User: What surface of the target does this nanobody cover? The target is a DUF3224 family protein from Burkholderiales.

Target sequence: MLAFGTVKLKGMDEKFDQNTGLTRSLVNHRYNGDIDAEARFECLTYAPCANTASFVGLEYLSGRIGGRTGGFILQHVGSIKAGRYESTLNVLSGSGTGDLAGIRGHGCTTWDGGAEQSSQVLLEYTFE

Starting nanobody: EVQLVESGGGLVQAGGSLRLSCVASGITISIYAIAWYRQPPGNERDWVATIGDSSTDYADSVKGRFTVSRDNAKNTLYLQMNSLEPEDTATYYCWDSFFLIWGQGTLVTVSS

Predicted starting complex, target first:
């Protein structure tokens, strides 16, 4: 099954650790489209300078995918490079709740610096 | 296009105060985390403070002396710097972690 949607930033807080150079972020997202959900993303980011950053994190989504209601966790591994934002996504096995029990999948997010301030998401998913 | 433009730098005596501004365009600052950094002459950039949606955070060296705030109607961040010391001499930058955008910087010189 294939889900396409958008992800919009709704709020963001950060804490920079001067000793490690890592930033811990708490991000609120809103998914629209085939994924219709509220989400909270917790991530660690390393941004050495210039136009590059790397990040990893876990995102809890609560809402609907393909007409099924529940929650699940997406793992993100991503980067920002030369004005391009990308992440690979994996559904954490066992994280599905409600009608999403047994959800598995992988996908990506991308954003190319457009004025909409939202990312595009593509998720290929199945149920165990 | 996202842009950040700093202003308000200048020469100030030790113990004095100065307020820096960072005007943003192309983003809504109320929902992003924006940081102030500074680069002392001949040194690397150091983190100073961050303002997010619901929180602020400060480097230990500036806690109690510096305050970060924003005016959402003007899409502008401020750094209020009090009790300035010669070690605060630097070019001050605002920076956005989501877009990886730096401003051009504004020079602050604190004389003893």
């Amino acid at each position: 099954m294939l889900a396409f949607g958008t992800v919009k930033l709704k709020g963001m807080d950060e804490k920079f650790d001067q000793n490690t150079g890592l930033t811990r972020s708490l991000v609120n997202h809103r998914y629209n489209g085939d994924i219709d959900a509220e989400a909270r993303f917790e991530c660690l980011t390393y941004a050495p300078c210039a136009n590059t950053a790397s990040f990893v994190g876990l995102e809890y989504l609560s809402g609907r995918i393909g007409g099924r209601t529940g929650g699940f966790i997406l793992q993100h591994v991503g980067s920002i490079k030369a004005g391009r934002y990308e992440s690979t996504l994996n559904v954490l096995s066992g994280s599905g709740t409600g009608d999403l029990a047994g959800i598995r999948g992988h996908g990506c997010t991308t954003w190319d610096g457009g004025a909409e301030q939202s990312s595009q998401v593509l998720l290929e998913y199945t149920f165990e | 296009e996202v842009q950040l433009v700093e202003s308000g730098g200048g020469l100030v005596q030790a113990g004095g105060s100065l307020r820096l501004s960072c005007v943003a365009s192309g983003i809504t600052i109320s929902i992003y985390a924006i940081a102030w950094y500074r680069q002392p002459p001949g040194n690397e950039r150091d983190w100073v403070a961050t303002i997010g949606d619901s929180s602020t955070d400060y480097a230990d060296s500036v806690k109690g002396r510096f305050t970060v705030s924003r005016d959402n109607a003007k899409n502008t961040l401020y750094l209020q710097m009090n009790s300035l010391e010669p070690e605060d001499t630097a070019t001050y930058y605002c920076w956005d972690s989501f877009f990886l955008i730096w401003g051009q910087g504004t020079l602050v010189t604190v004389s003893s």

Reply: It covers a patch of strands and adjoining loops. CDR1 and CDR2 lie along the target's stretch from L9 to F16, while CDR3 reaches target N51, I80, Y85 and W111. Numbering is sequential along each chain, with no antibody scheme. All structures and binding outcomes here are predicted, and none is measured.

User: With that design as the baseline, what does Y32F+T50H+S54N do?

Reply: Predicted affinity falls sharply. Binder F32 keeps the tyrosine's contacts with target L9 and Q117, and H50 gains a hydrogen bond to target E14. However, N54 loses serine's side-chain bond to target D13, and binder D53 slips off target M12. No single replacement can be blamed.

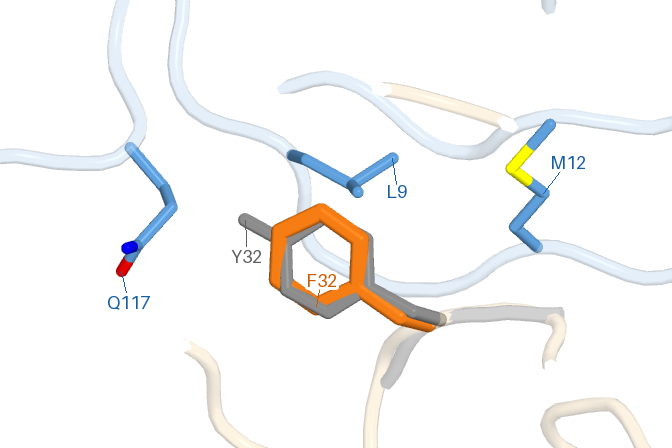
Y32F near target L9, M12 and Q117, with the old side chain gray, the new one orange and target residues blue. Throughout, dashed lines are the polar contacts of just the one model drawn; the text follows the consensus of the predictions, so the two can differ.

User: What about D53S, in CDR2?

Reply: The modelled interaction gets stronger. The binder's aspartate sits close to target D13, like charge against like. Serine removes that repulsion and hydrogen-bonds to D13 and the backbone of target M12, which probably explains the gain. This mutant becomes the baseline.

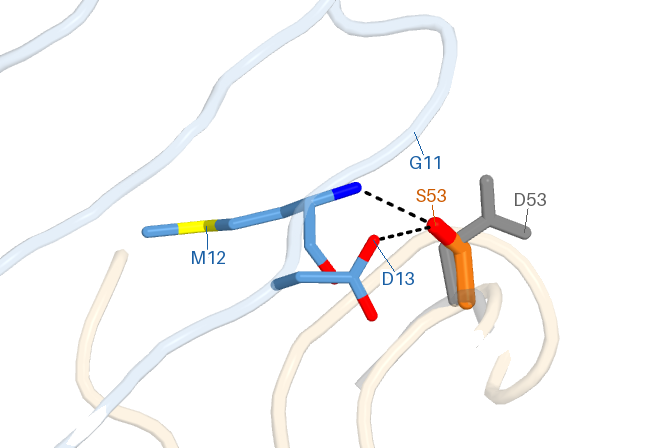
D53S beside target G11, M12 and D13.

User: And T50W?

Reply: It is expected to hurt badly. Binder T50 only grazes target E14, and with tryptophan there the nanobody has no reliable placement. The large ring may simply not fit.

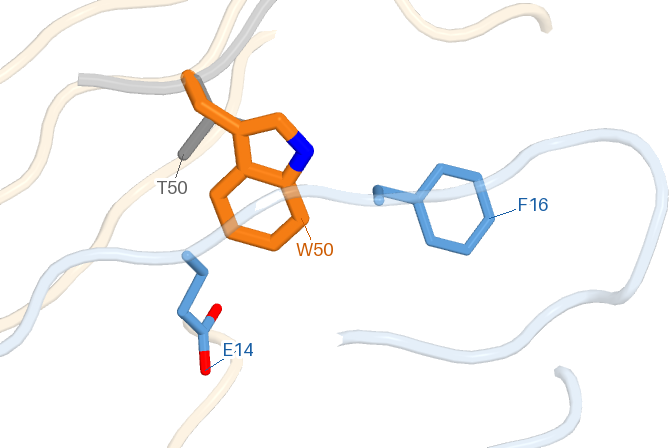
T50W with target E14 and F16.

User: How does Y32Q+S54H+L100D fare?

Reply: It is predicted to destabilize the complex severely, leaving the binding geometry uncertain. In the baseline, binder Y32 meets target L9 and Q117, S54 bonds to target D13, and L100 rests against target N51, T52 and I80. A charge beside I80 could be costly, but that replacement is not isolated.

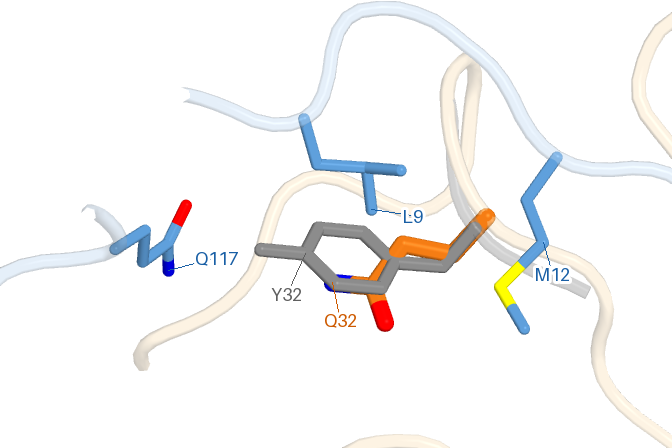
Y32Q laid onto the earlier design's pose, near target L9, M12 and Q117.

User: What happens with T28I+I31S+S55N?

Reply: Predicted affinity falls. Binder position 28 has little contact either way. S31 keeps the backbone bond to target M12 but loses isoleucine's contact with target K10, while binder N55 and S53 lack the baseline's side-chain bonds to target D13. These losses seem to outweigh a new salt bridge from binder D57 to target K15.

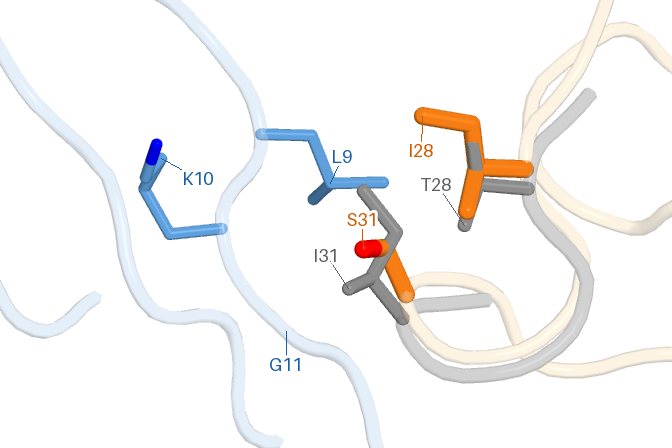
I31S and T28I, shown with target L9, K10 and G11.

User: And S54L alone?

Reply: The modelled interaction gets weaker. The backbone bond to target D13 survives, but leucine cannot replace the one from serine's hydroxyl. That suggests the target's carboxylate favors a hydrogen-bond donor here.

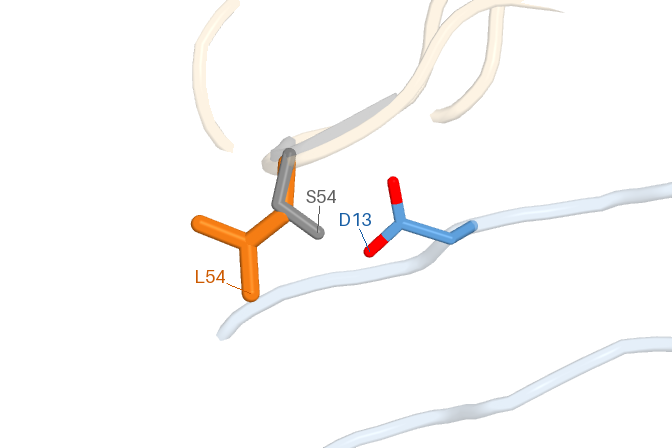
S54L next to target D13.

User: What does S53R+D57N+F99M do?

Reply: It is predicted to impair binding greatly. Binder R53 forms no salt bridge with target D13 and gives up serine's side-chain bonds to D13 and M12. Binder N57 gains a bond to the backbone of target E14, while M99 keeps target W111 but loses Q117. Arginine may be too long for its site, though the replacements could share the cost.

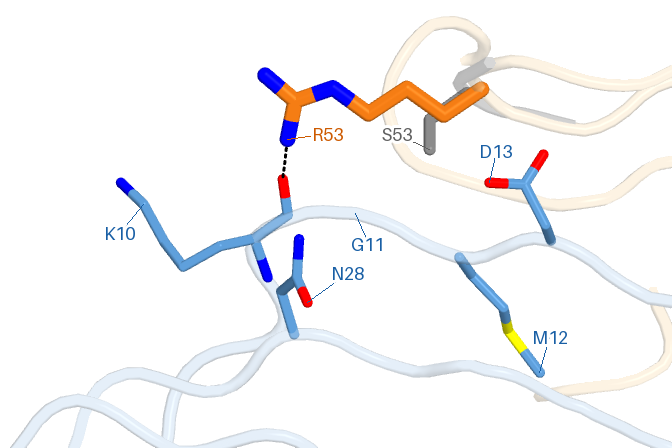
S53R among target K10, G11, M12, D13 and N28.

User: How about I27N, in CDR1?

Reply: Predicted affinity is essentially unchanged. Binder I27 only brushes target Q117, and asparagine makes no lasting contact, so little seems to be at stake.

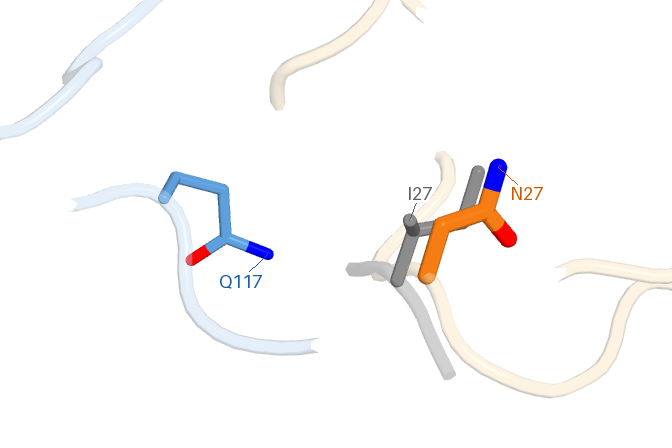
I27N with target Q117.

User: What comes of S54H+S97R+F98R?

Reply: The modelled interaction stays about level. Binder H54 still bonds to target D13. R97 turns serine's hydrogen bond with target E14 into a salt bridge and reaches target T23, S25 and T45, while R98 keeps target L9 but loses Y85. Gains and losses may cancel, and the baseline remains the D53S design.

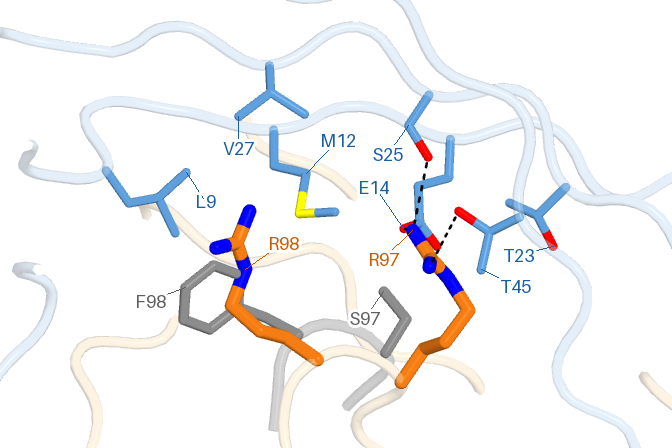
S97R and F98R with target L9, M12, E14, T23, S25, V27 and T45.

User: And G52Y+F98G+L100I?

Reply: This mutant is expected to hurt substantially, and no dependable arrangement of the complex emerges. Binder G52 lies by target M12 and D13, where tyrosine may lack room. F98G removes the ring that meets target L9 and Y85, and L100I reshapes the side chain against target I80. Any of these could contribute.

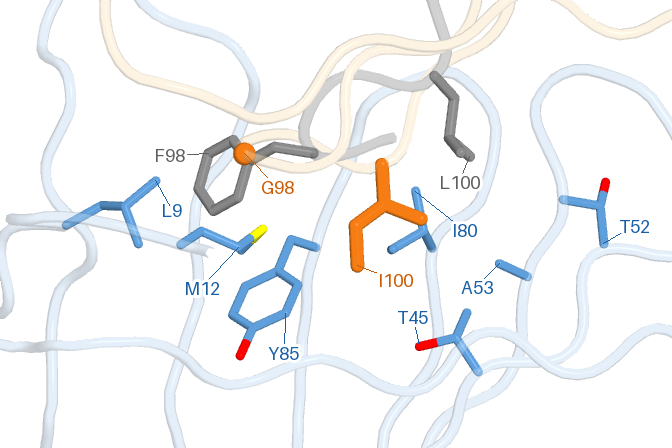
L100I and F98G near target L9, M12, T45, T52, A53, I80 and Y85.

User: What about S54T+S97R+F99N?

Reply: Predicted affinity hardly moves. Binder T54 preserves serine's bonds to target D13, and R97 forms a salt bridge with target E14. N99 trades phenylalanine's contacts with target W111 and Q117 for a bond to the backbone of target G114. The extra charge pair brings no net gain in this company.

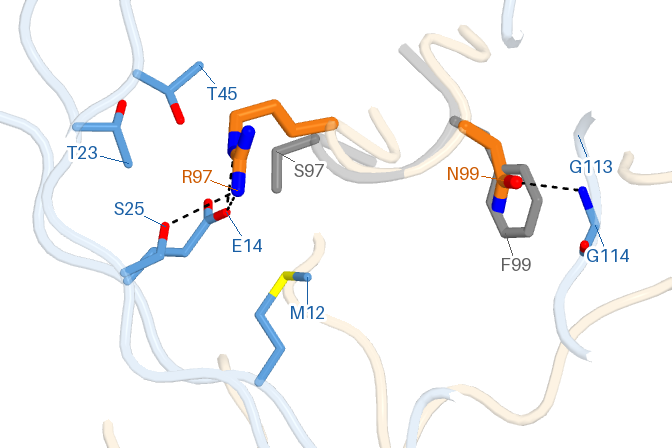
S97R and F99N with target M12, E14, T23, S25, T45, G113 and G114.

User: Does I27V change anything?

Reply: It is expected neither to help nor to hurt. Valine, like isoleucine, only skims target Q117, consistent with a position at the rim of the interface.

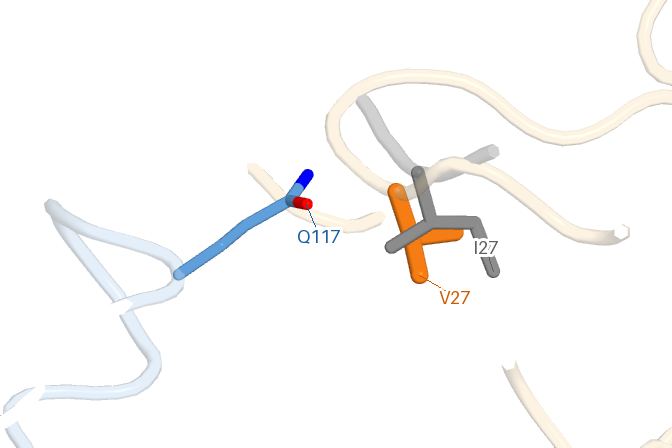
I27V near target Q117.

User: How does Y32L+G52N+S53K turn out?

Reply: The modelled interaction gets much weaker. Binder L32 retains only faint contact with target L9 and loses Q117. N52 gains contacts with target D13 and E14, but K53 loses serine's bonds to target M12, and binder S54 and S55 lose bonds to D13. Larger residues at 52 and 53 may push the loop out of position.

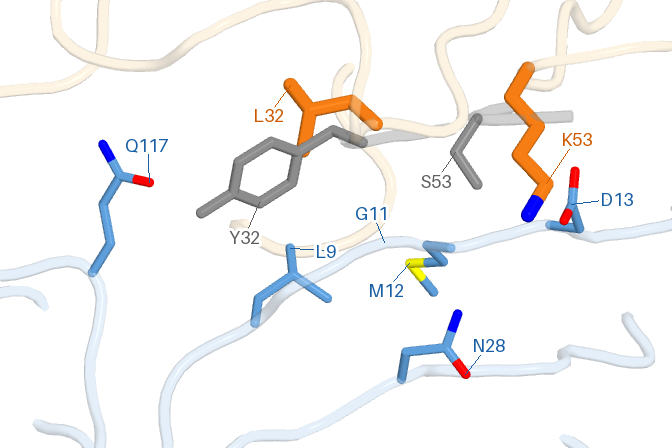
S53K and Y32L with target L9, G11, M12, D13, N28 and Q117.

User: What is the result of I31L+F98R+F99N?

Reply: It is predicted to stabilize the complex. Binder L31 keeps isoleucine's contacts and adds target L9. R98 leaves target Y85, lies against L9 and M12, and hydrogen-bonds to target H29, plausibly using both its aliphatic stem and its polar tip. N99 still meets target W111, though binder S53 loses its side-chain bond to target D13. The credit belongs to the combination, which becomes the baseline.

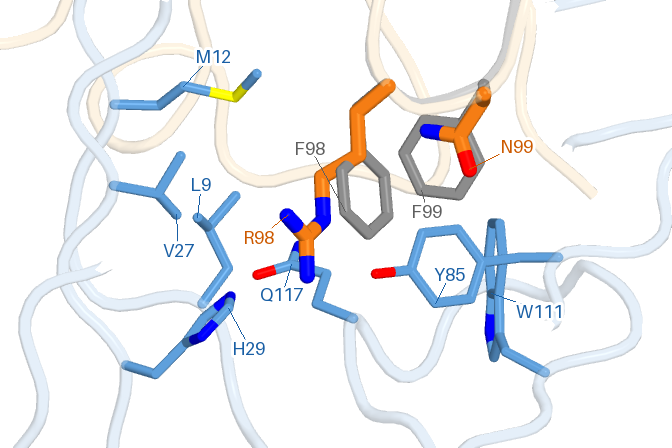
F98R and F99N among target L9, M12, V27, H29, Y85, W111 and Q117.

User: And I29V+S54T+S55L?

Reply: Predicted affinity holds roughly steady. Binder position 29 has no stable contact before or after, and T54 keeps serine's bonds to target D13. L55 loses a side-chain bond to D13 but now leans against it, which may compensate. The baseline stays.

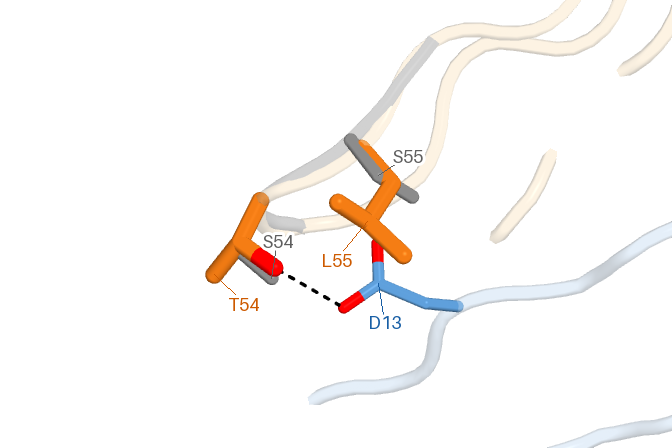
S54T and S55L beside target D13.

User: What does T28Y+L31F+G52Y do?

Reply: It is predicted to impair binding severely, with no trustworthy placement of the nanobody. Aromatic rings replace binder T28 near target Q117, L31 against target L9 and K10, and G52 by target M12 and D13. Every mutant that enlarges G52 fares badly, which suggests crowding, although each carries other replacements.

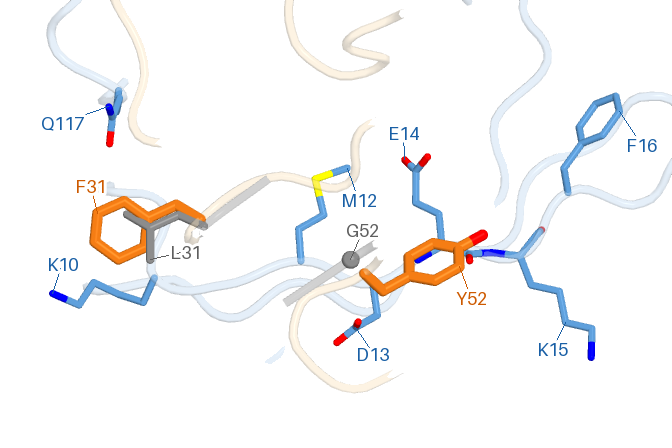
L31F and G52Y laid onto the earlier design's pose, with target K10, M12, D13, E14, K15, F16 and Q117.

User: How about N99I alone?

Reply: Predicted affinity falls. Both asparagine and isoleucine rest against target W111, so the contacts do not explain the difference.

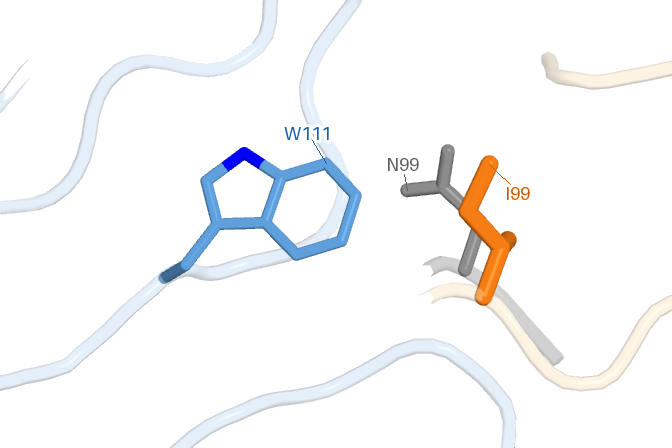
N99I against target W111.

User: What happens with S54T+D57Q+A59Q?

Reply: The modelled interaction is about as strong as before. Binder T54 maintains the bonds to target D13. Where binder D57 only grazes target K15 and F16, Q57 settles against both and bonds to the F16 backbone. Q59, like alanine, scarcely reaches target Q18. The added contacts bring no clear benefit, so the baseline is unchanged.

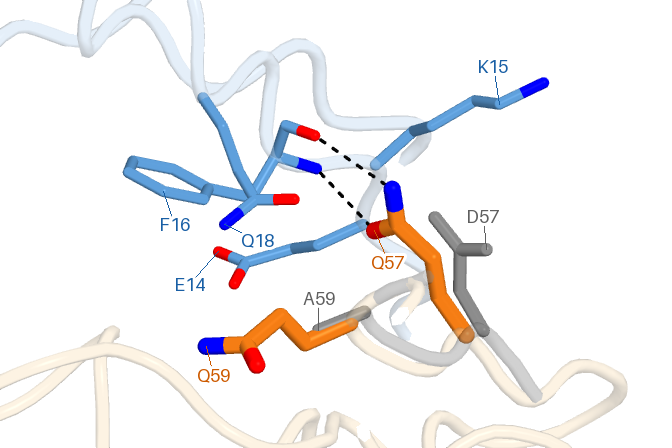
D57Q and A59Q with target E14, K15, F16 and Q18.

User: And S54T+D57Q+W95M?

Reply: This mutant is predicted to improve binding, and it becomes the baseline. Binder T54 holds target D13, and Q57 again gains contacts with target K15 and F16. M95 loses tryptophan's faint contact with target A50, while binder W102 now bonds to the A50 backbone and binder T50 meets target E14. Comparison with the previous mutant points to W95M, or to keeping binder A59. Removing the bulky ring may let neighbors settle closer.

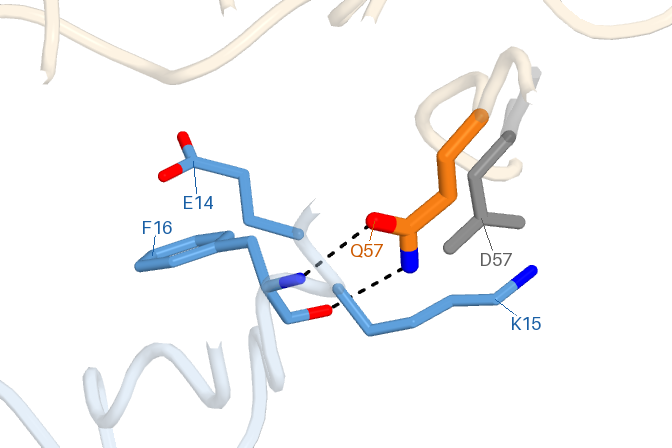
D57Q alongside target E14, K15 and F16.

User: Which design is best overall?

Reply: The current baseline, carrying I31L+D53S+S54T+D57Q+W95M+F98R+F99N. Its predicted affinity is far above that of the start, and its modelled interface is confident.

Final nanobody: EVQLVESGGGLVQAGGSLRLSCVASGITISLYAIAWYRQPPGNERDWVATIGSTSTQYADSVKGRFTVSRDNAKNTLYLQMNSLEPEDTATYYCMDSRNLIWGQGTLVTVSS

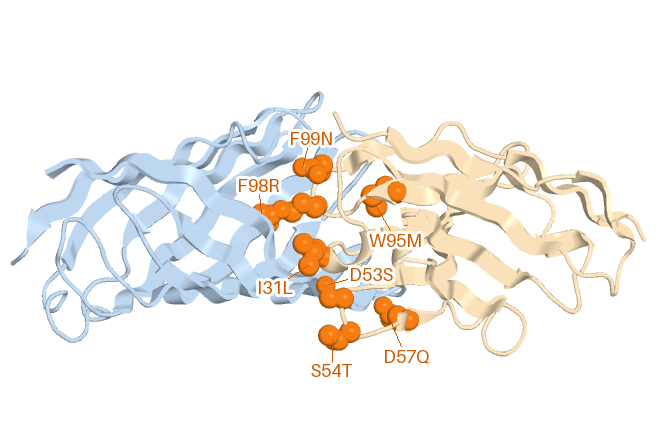
The whole final complex, with the target pale blue, the binder pale orange and side chains that differ from the start as orange spheres.

User: What does this target want from a binder?

Reply: The predictions favor hydrogen bonds along the target's M12 to F16 stretch. Binder positions 31 and 53 pair with the M12 backbone, and small hydroxyl residues at 53 to 55 gather around target D13. Serine at 53 and a donor at 54 have the clearest support, while 55 appears more tolerant. Glutamine at 57 reaches the target's F16 backbone, though its benefit is not isolated.

Around that stretch, the predictions favor an aliphatic residue at binder 31 against target K10, tyrosine at 32 against target L9, and leucine at 100 against target I80. In the final model, binder R98 lies across target L9, M12 and W111, bonds to H29 and forms a salt bridge with E116, while binder N99 bonds to target W111 and the G114 backbone.

They argue against aspartate at binder 53, tryptophan at 50, leucine at 54 and isoleucine at 99. Less certainly, since those replacements come in combinations, they also disfavor long basic residues at 53 and larger residues in place of glycine at 52.